The target is a bacterial DUF2218 domain-containing protein.

Target sequence: MTTVRADVRTDTPARWAKQLASHLGRKLTQEETPSGPQVVMDGEHGSARCLMDTTRPDVLRLEVEGSSPEVAERLTHVVGSHLERFGQKAGLVVEWHTP

Starting nanobody, numbered sequentially along the chain: QVQLQESGGGLVQPGGSLRLSCAASGFTFSDNSMYWVRQAPEKGLEWVSTIYARSGSIYYKDSVKGRFTVSRDNAKNTLYLQMNSLKPEDAAQYYCATIIFDGDDWDDYRGQGTQVTVSS

Backbone model:
Amino acid sequence: MTTVRADVRTDTPARWAKQLASHLGRKLTQEETPSGPQVVMDGEHGSARCLMDTTRPDVLRLEVEGSSPEVAERLTHVVGSHLERFGQKAGLVVEWHTP
Amino acid sequence: QVQLQESGGGLVQPGGSLRLSCAASGFTFSDNSMYWVRQAPEKGLEWVSTIYARSGSIYYKDSVKGRFTVSRDNAKNTLYLQMNSLKPEDAAQYYCATIIFDGDDWDDYRGQGTQVTVSS
């Protein structure tokens, strides 16, 4: 079990989470949680999920948990690349760390 | 048409160094985060390193930290992996990869790979 986290500073965490989940949901399973939307990636090497936690008003917290380091990193890259693209003009910064 | 072509692999002794290159075309390289993965015969694909396009943030698998350095040259559309202090466990086919966005769709692409062999 591998967990990584990114805290993305933004005044509009729910807006970014909704856009991110909507686009990723075209290929990944989209779910709702009390803390925000979540996506699930299932694959040959296991599964991973990314919670887009919007419970704080000035941060979008991304939490990736995977059954292996490889699938966790794959979802980390997918989520991070999407958000970097969507938040380009807003200057969003995605920095991953192990909590 | 997206193309990624890795080069620079070869045979090296333990403790040696290699520099891999990945030539990219068919997409806006400077907008795309890039990563390296590798595959050894007994193992599946293993993530090695990521470099993000916008932030410039760089991440390494723990076992390669301090030995490998990822970099990019956006003017040449090229990704690099400098591998120092190579160990037998680093022997693998190395691939560069990226996420390509096509409207509302997305997929990841990787090249054909370049072989790194570490032998005593």
């Amino acid at each position: 079990m591998t967990t990584v986290r990114a805290d993305v500073r933004t005044d509009t965490p729910a807006r970014w989470a909704k856009q991110l989940a909507s686009h990723l949901g075209r290929k990944l399973t989209q779910e709702e949680t009390p803390s925000g939307p979540q996506v699930v990636m299932d694959g040959e090497h296991g599964s991973a999920r990314c919670l887009m936690d919007t419970t704080r008003p000035d941060v979008l917290r991304l939490e990736v948990e995977g059954s292996s380091p490889e699938v966790a990193e794959r979802l980390t890259h997918v989520v991070g690349s999407h958000l970097e693209r969507f938040g380009q003009k807003a200057g969003l910064v995605v920095e991953w760390h192990t909590p | 048409q997206v193309q990624l072509q890795e080069s620079g692999g070869g045979l090296v002794q333990p403790g040696g160094s290699l520099r891999l290159s990945c030539a990219a075309s068919g997409f806006t390289f400077s907008d795309n985060s890039m990563y390296w993965v590798r595959q050894a015969p007994e193992k599946g694909l293993e993530w090695v390193s990521t470099i993000y396009a916008r932030s410039g943030s760089i991440y390494y698998k723990d076992s390669v930290k301090g030995r490998f350095t990822v970099s990019r040259d956006n003017a040449k559309n090229t990704l690099y992996l400098q591998m120092n202090s190579l160990k037998p466990e680093d022997a693998a086919q190395y691939y560069c990869a990226t996420i390509i966005f096509d409207g509302d769709d997305w997929d990841d692409y990787r090249g054909q790979g370049t072989q790194v062999t570490v032998s005593s």

All structures and binding outcomes here are computed predictions, not measurements.

What happens when the binder's CDR3 loop takes two swaps, Phe101 to Asn and Trp106 to Glu? Predicted binding is greatly reduced. In the starting design, Phe101 rests against the target's Ser81, His82 and Arg85, and Trp106 against its Leu24, Lys27, Leu28, Val78 and His82. The variant cannot be placed reliably, probably because smaller, polar side chains cannot replace that aromatic packing.

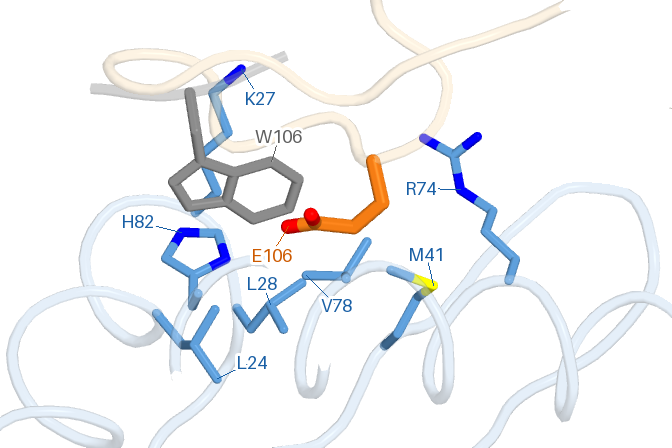
Trp106 to Glu, overlaid on the earlier pose near target Leu24, Lys27, Val78 and His82, with the old side chain gray, the new one orange and target residues blue. Throughout, dashed lines are the polar contacts of just the one model drawn; only those that persist from model to model count as bonds in the text.

How about Met34 to Tyr in CDR1, with Asp108 to Glu in CDR3? The modelled interaction gets stronger, and this becomes the parent sequence, on which variants build until one beats it. Either residue at 34 only grazes target His77. The longer Glu108 keeps the salt bridge to target Arg74 and also reaches Val78, which may contribute to the gain.

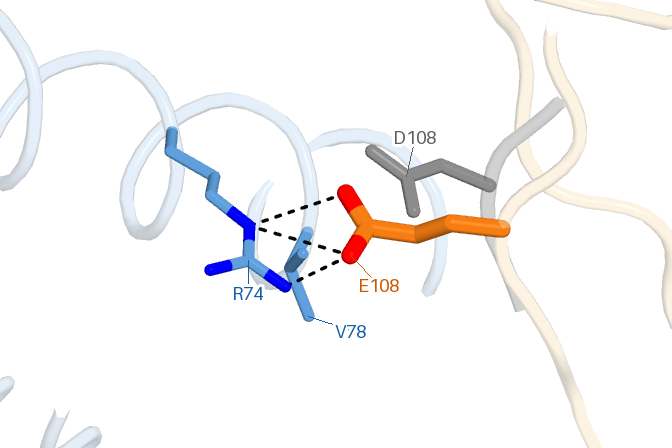
Asp108 to Glu beside target Arg74 and Val78.

What if Tyr34 goes back to Met, alongside Ile100 to Asp in CDR3? The variant underperforms in silico. Position 34 still only brushes target His77, and neither residue at 100 makes a lasting target contact, so the contacts do not explain the drop.

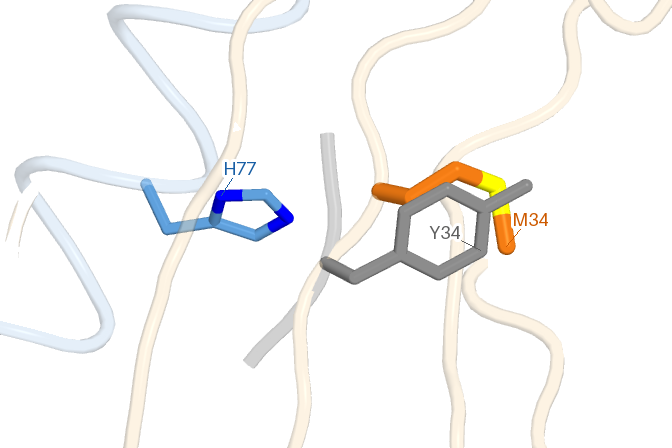
Tyr34 to Met near target His77.

How do Ser55 to Thr in CDR2 and Phe101 to Leu in CDR3 fare? The calculation disfavors them. Thr55 settles against target Glu95. Leu101 keeps target His82 and Arg85, adding a backbone hydrogen bond to the latter, but loses Ser81. The binder's Trp106 also loses a hydrogen bond to His82, so the losses may outweigh the additions.

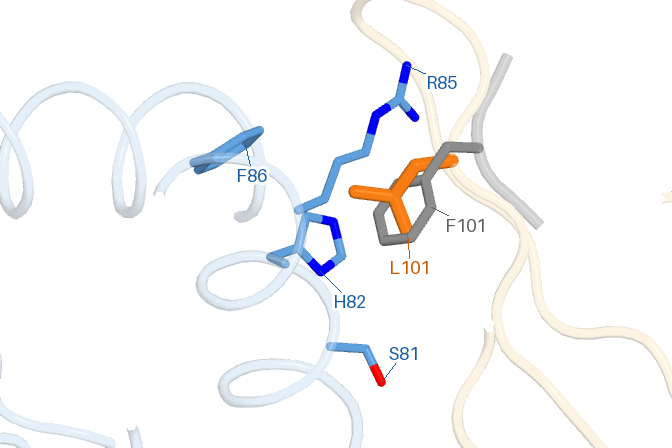
Phe101 to Leu among target Ser81, His82, Arg85 and Phe86.

What comes of Ser33 to Asn in CDR1 and Asp107 to Glu in CDR3? Predicted binding is improved, and both swaps join the parent sequence. Asn33 retains a backbone hydrogen bond to target His77, packs against it, and adds hydrogen bonds to Ser81 and Glu84. Glu107 forms a salt bridge with target Lys27, which Asp107 scarcely reached. Extra length could help at either site.

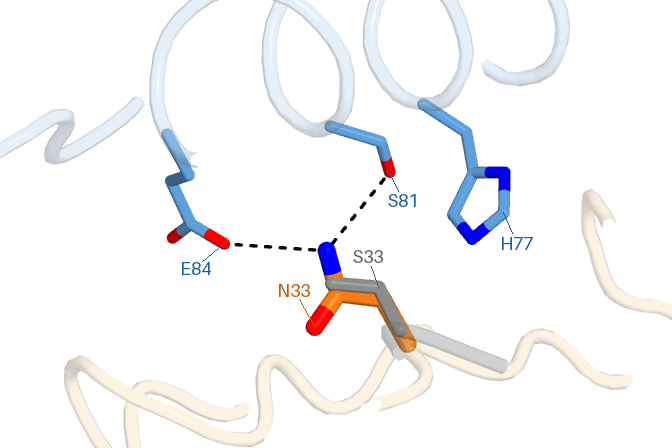
Ser33 to Asn with target His77, Ser81 and Glu84.

Where do Arg54 to Phe in CDR2 and Asp104 to Ser in CDR3 lead? The modelled interaction gets weaker. Phe54 lies against target Glu84 and Gln88 but lacks arginine's hydrogen bond to Gln88. Ser104 trades a salt bridge with target Arg26 for a hydrogen bond and loses packing on His23. Either lost polar interaction could be responsible.

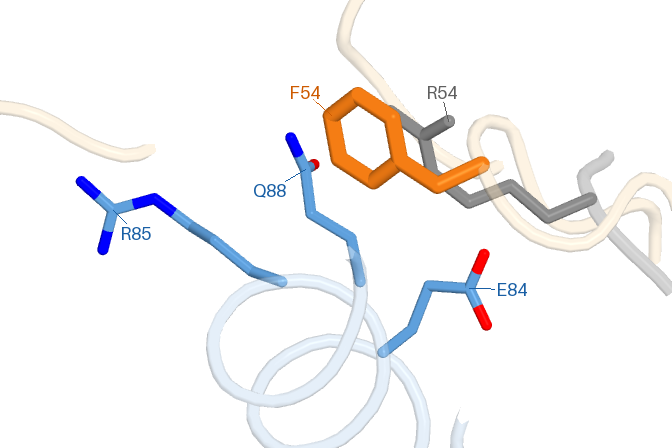
Arg54 to Phe beside target Glu84, Arg85 and Gln88.

And Arg54 to Gln, paired with Glu107 to Asp? Predicted binding is essentially unchanged, so the parent sequence stays. Gln54 still sits against target Gln88, while its hydrogen bond moves to the backbone of Glu84. Asp107 holds the salt bridge to target Lys27 this time, suggesting that either acid can serve in this pose.

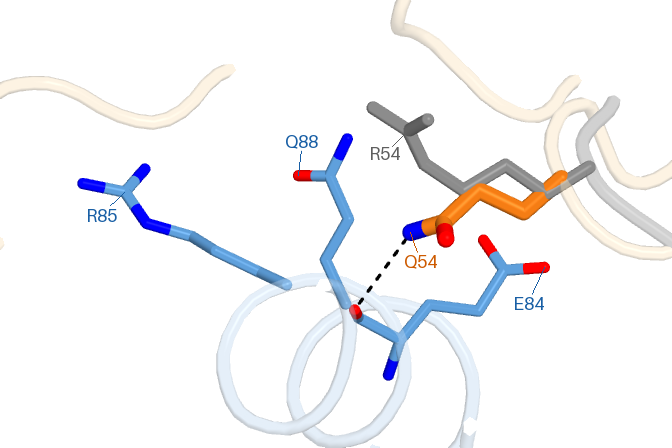
Arg54 to Gln beside target Glu84, Arg85 and Gln88.

What is the effect of Tyr35 to Thr in CDR1 and Ser57 to His in CDR2? This variant outperforms the parent sequence in silico and replaces it. Thr35 hydrogen bonds to target His77, where tyrosine only packed. His57 keeps serine's hydrogen bond to target Glu95 and adds packing there. The binder's Arg54 also gains a bond to the backbone of target Leu92, though Asn33 loses some contact. Neither swap can take sole credit.

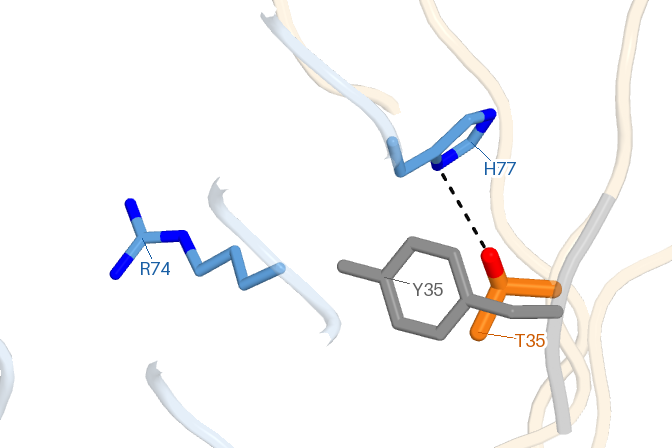
Tyr35 to Thr near target Arg74 and His77.

What about Thr35 to Glu together with Arg54 to Asn? Predicted binding is reduced. Glu35 still hydrogen bonds to target His77 and now packs on it too. Asn54 keeps the bond to the backbone of target Leu92, but loses the one to Glu84's backbone and the packing on Gln88. The shorter side chain may span this patch less well.

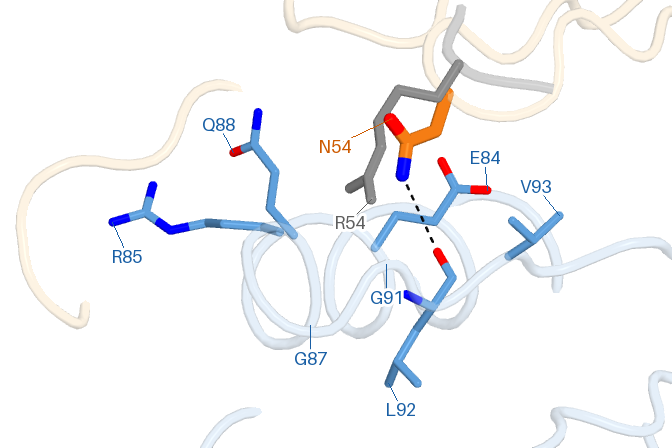
Arg54 to Asn near target Glu84, Gln88 and Leu92.

How does the binder respond to His57 to Ser in CDR2 and Asp104 to Arg in CDR3? The calculation favors the pair, and both are carried forward. Locally, contact is lost: Ser57 hardly reaches target Glu95, and Arg104 gives up aspartate's hydrogen bond to target His23 without finding a steady partner. The whole binder shifts, however, so that its Asp31 hydrogen bonds to target Gln88 and its Asn32 to target Arg85. The gain plausibly comes from this new pose.

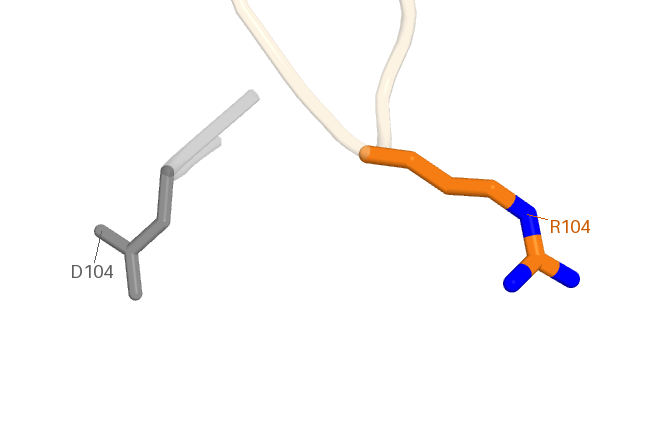
Asp104 to Arg, with the old binder overlaid on the new pose and no target residue near enough to draw.

What do Tyr52 to Trp and Ser55 to Arg, both in CDR2, do? The modelled interaction gets much weaker. Arg55 gains a salt bridge to target Glu95, but Trp52, despite broad packing, lacks tyrosine's hydrogen bonds to target His77 and Trp96. The pose moves, and the binder's Asp31 and Asn32 lose their bonds. One new charge pair apparently cannot compensate.

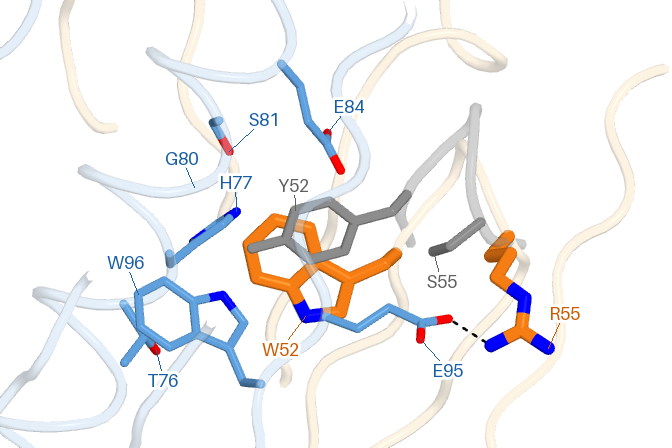
Tyr52 to Trp and Ser55 to Arg with target His77, Glu84, Glu95 and Trp96.

Staying in CDR2, what about Thr50 to Leu and Ser55 to His? They are strongly disfavored by the calculation. Leu50 loses most of threonine's contact with target His77, while His55 leaves target Glu95 for Leu92 and Val93. The binder again shifts and loses its Asp31 and Asn32 bonds, hinting that the parent pose tolerates little extra bulk at one or both sites.

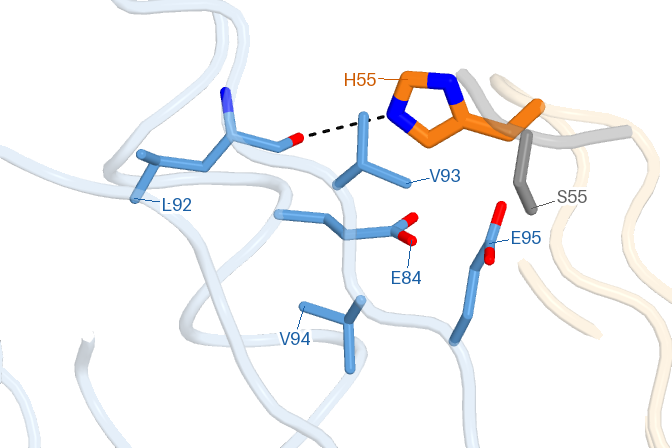
Ser55 to His near target Leu92, Val93 and Glu95.

What follows from Ala53 to Lys in CDR2 and Ile99 to Tyr in CDR3? Predicted binding is sharply reduced. In the parent sequence, Ala53 just skims target Glu84, and Ile99 nestles against target Ser81 and His82. Larger side chains might crowd that helix, but the variant yields no dependable pose in which to check.

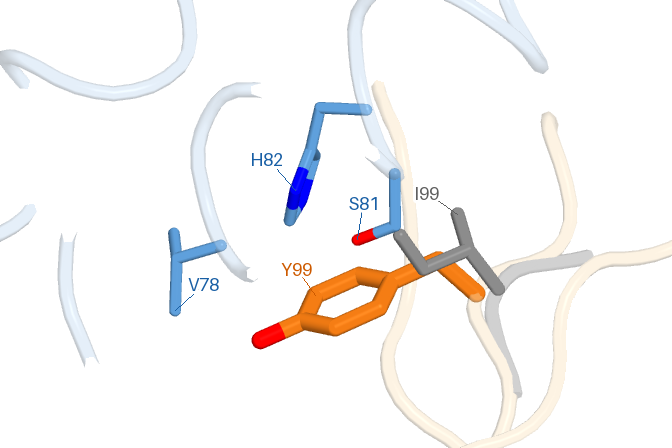
Ile99 to Tyr, overlaid on the earlier pose near target Val78, Ser81 and His82.

How does Thr50 to Tyr in CDR2 combine with Glu107 to Arg in CDR3? The variant underperforms by a wide margin in silico. Thr50 had packed against target His77, and Glu107 had paired with target Arg26 since the parent pose shifted. No reliable complex emerges, possibly because of bulk at 50, charge repulsion at 107, or both.

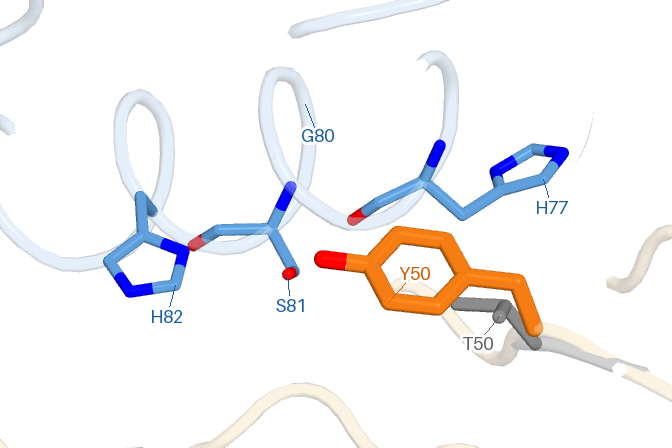
Thr50 to Tyr, overlaid on the earlier pose near target His77, Gly80 and Ser81.

What if CDR1 regains two starting residues, through Asn33 to Ser and Tyr34 to Met? The modelled interaction becomes far weaker. Position 33 only skims the target before and after, and 34 has no stable contact, so local contacts offer little explanation. The binder shifts and its neighboring Asp31 and Asn32 lose their bonds, suggesting an indirect effect on loop shape.

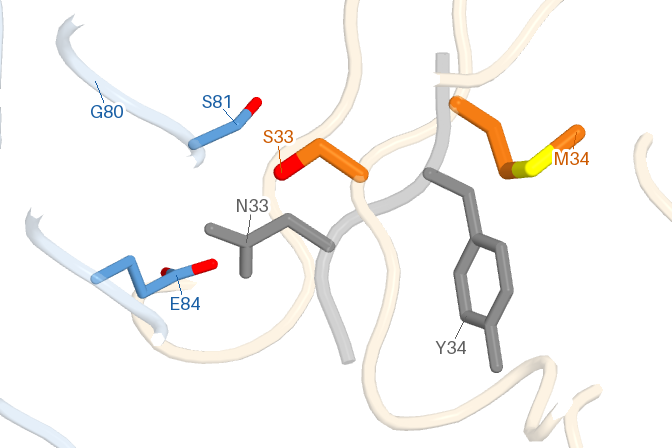
Asn33 to Ser and Tyr34 to Met near target Gly80, Ser81 and Glu84.

How do Tyr52 to Phe in CDR2 and Asp105 to Asn in CDR3 compare with the parent sequence? Predicted binding is greatly reduced. Phe52, lacking the hydroxyl, makes no hydrogen bonds to target His77 or Trp96 and packs only on Gly80 and Trp96. Neutral Asn105 loses both the salt bridge to target Arg26 and the hydrogen bond to His23, and the pose shifts. Similar shape seems insufficient without matching polar chemistry.

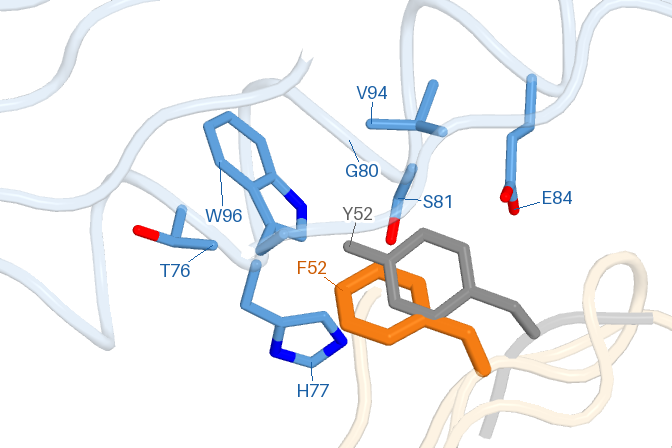
Tyr52 to Phe among target His77, Gly80, Glu84 and Trp96.

What happens with Tyr59 to Asn in CDR2 and Trp106 to Tyr in CDR3? The calculation heavily disfavors this variant. Tyr59 had lain against target His77 and Trp96, bonding to the latter's backbone, while Trp106 covered target Arg85 and Phe86. The model finds no convincing placement, perhaps because both swaps remove aromatic surface.

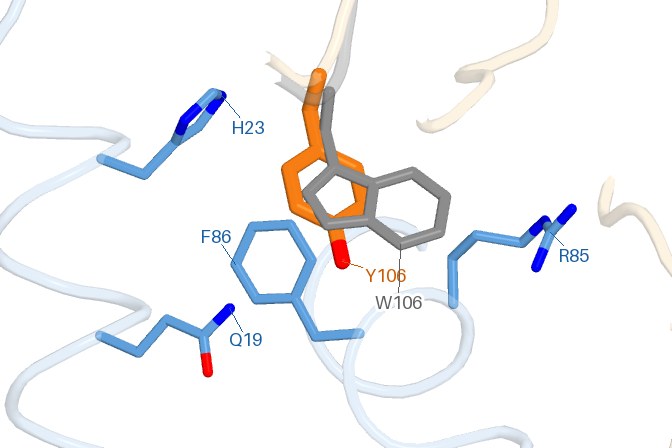
Trp106 to Tyr, overlaid on the earlier pose near target His23, Arg85 and Phe86.

What about Tyr52 to Lys and Ala53 to Arg, side by side in CDR2? The modelled interaction gets much weaker. Lysine removes the ring that met target His77, Gly80, Glu84, Val94 and Trp96, and arginine adds bulk where alanine only grazed Glu84. The variant's pose is uncertain, but positive charge near that acid appears to be no substitute for fit.

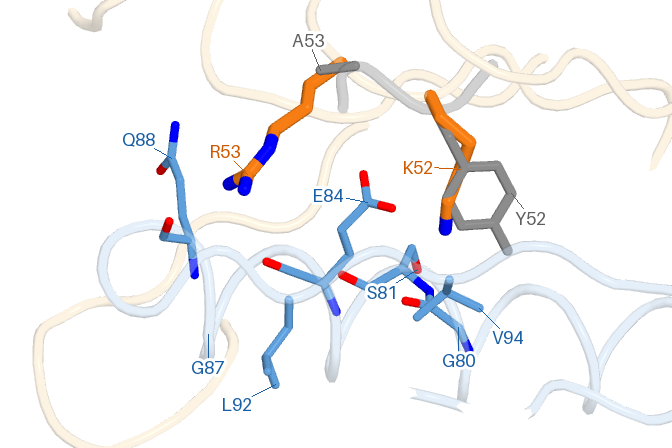
Tyr52 to Lys and Ala53 to Arg, overlaid on the earlier pose near target Gly80, Glu84 and Val94.

How does Tyr34 to Met fare alongside Glu107 to Asp? It underperforms in silico. Neither residue at 34 holds a target contact, while the shorter Asp107 switches its salt bridge from target Arg26 to Lys27. The binder moves and loses its Asp31 and Asn32 bonds, which may account for the decline.

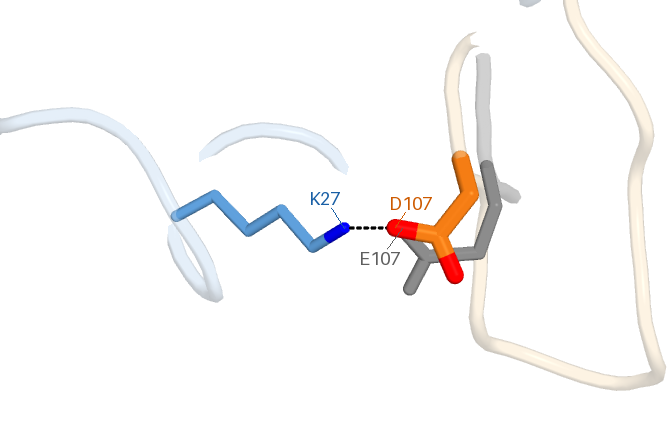
Glu107 to Asp near target Lys27, with the old binder overlaid on the new pose.

The best design overall is the variant that introduced His57 to Ser and Asp104 to Arg, with predicted binding greatly improved over the start. It differs from the start at Asn33, Tyr34, Thr35, Arg104, Glu107 and Glu108.

Its sequence: QVQLQESGGGLVQPGGSLRLSCAASGFTFSDNNYTWVRQAPEKGLEWVSTIYARSGSIYYKDSVKGRFTVSRDNAKNTLYLQMNSLKPEDAAQYYCATIIFDGRDWEEYRGQGTQVTVSS

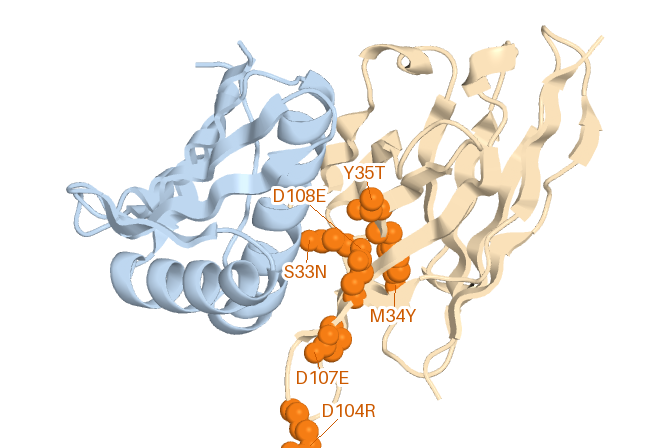
The whole final complex, with the target pale blue, the binder pale orange and side chains that differ from the start as orange spheres.

Against this target, the predictions favor aromatic packing backed by hydrogen bonds. The binder's Tyr52 and Tyr59 supply both around target His77 and Trp96, while its Trp106 covers target Arg85 and Phe86 and its aliphatic Ile99 fits against target Ser81 and His82. They also favor acids at binder positions 105 and 107, facing target Arg26, and a pose in which the binder's polar Asp31 and Asn32 reach target Gln88 and Arg85. In the binder, Arg54 meets target Glu84 and Gln88, and Tyr34 looks worth keeping despite its lack of contact, since every variant restoring methionine is disfavored.

The calculation argues against replacing the binder's interface aromatics, enlarging positions 50, 53, 55 or 99, and removing the negative charge at 105 or 107. Because every variant carries two swaps, these preferences for single positions remain inferences.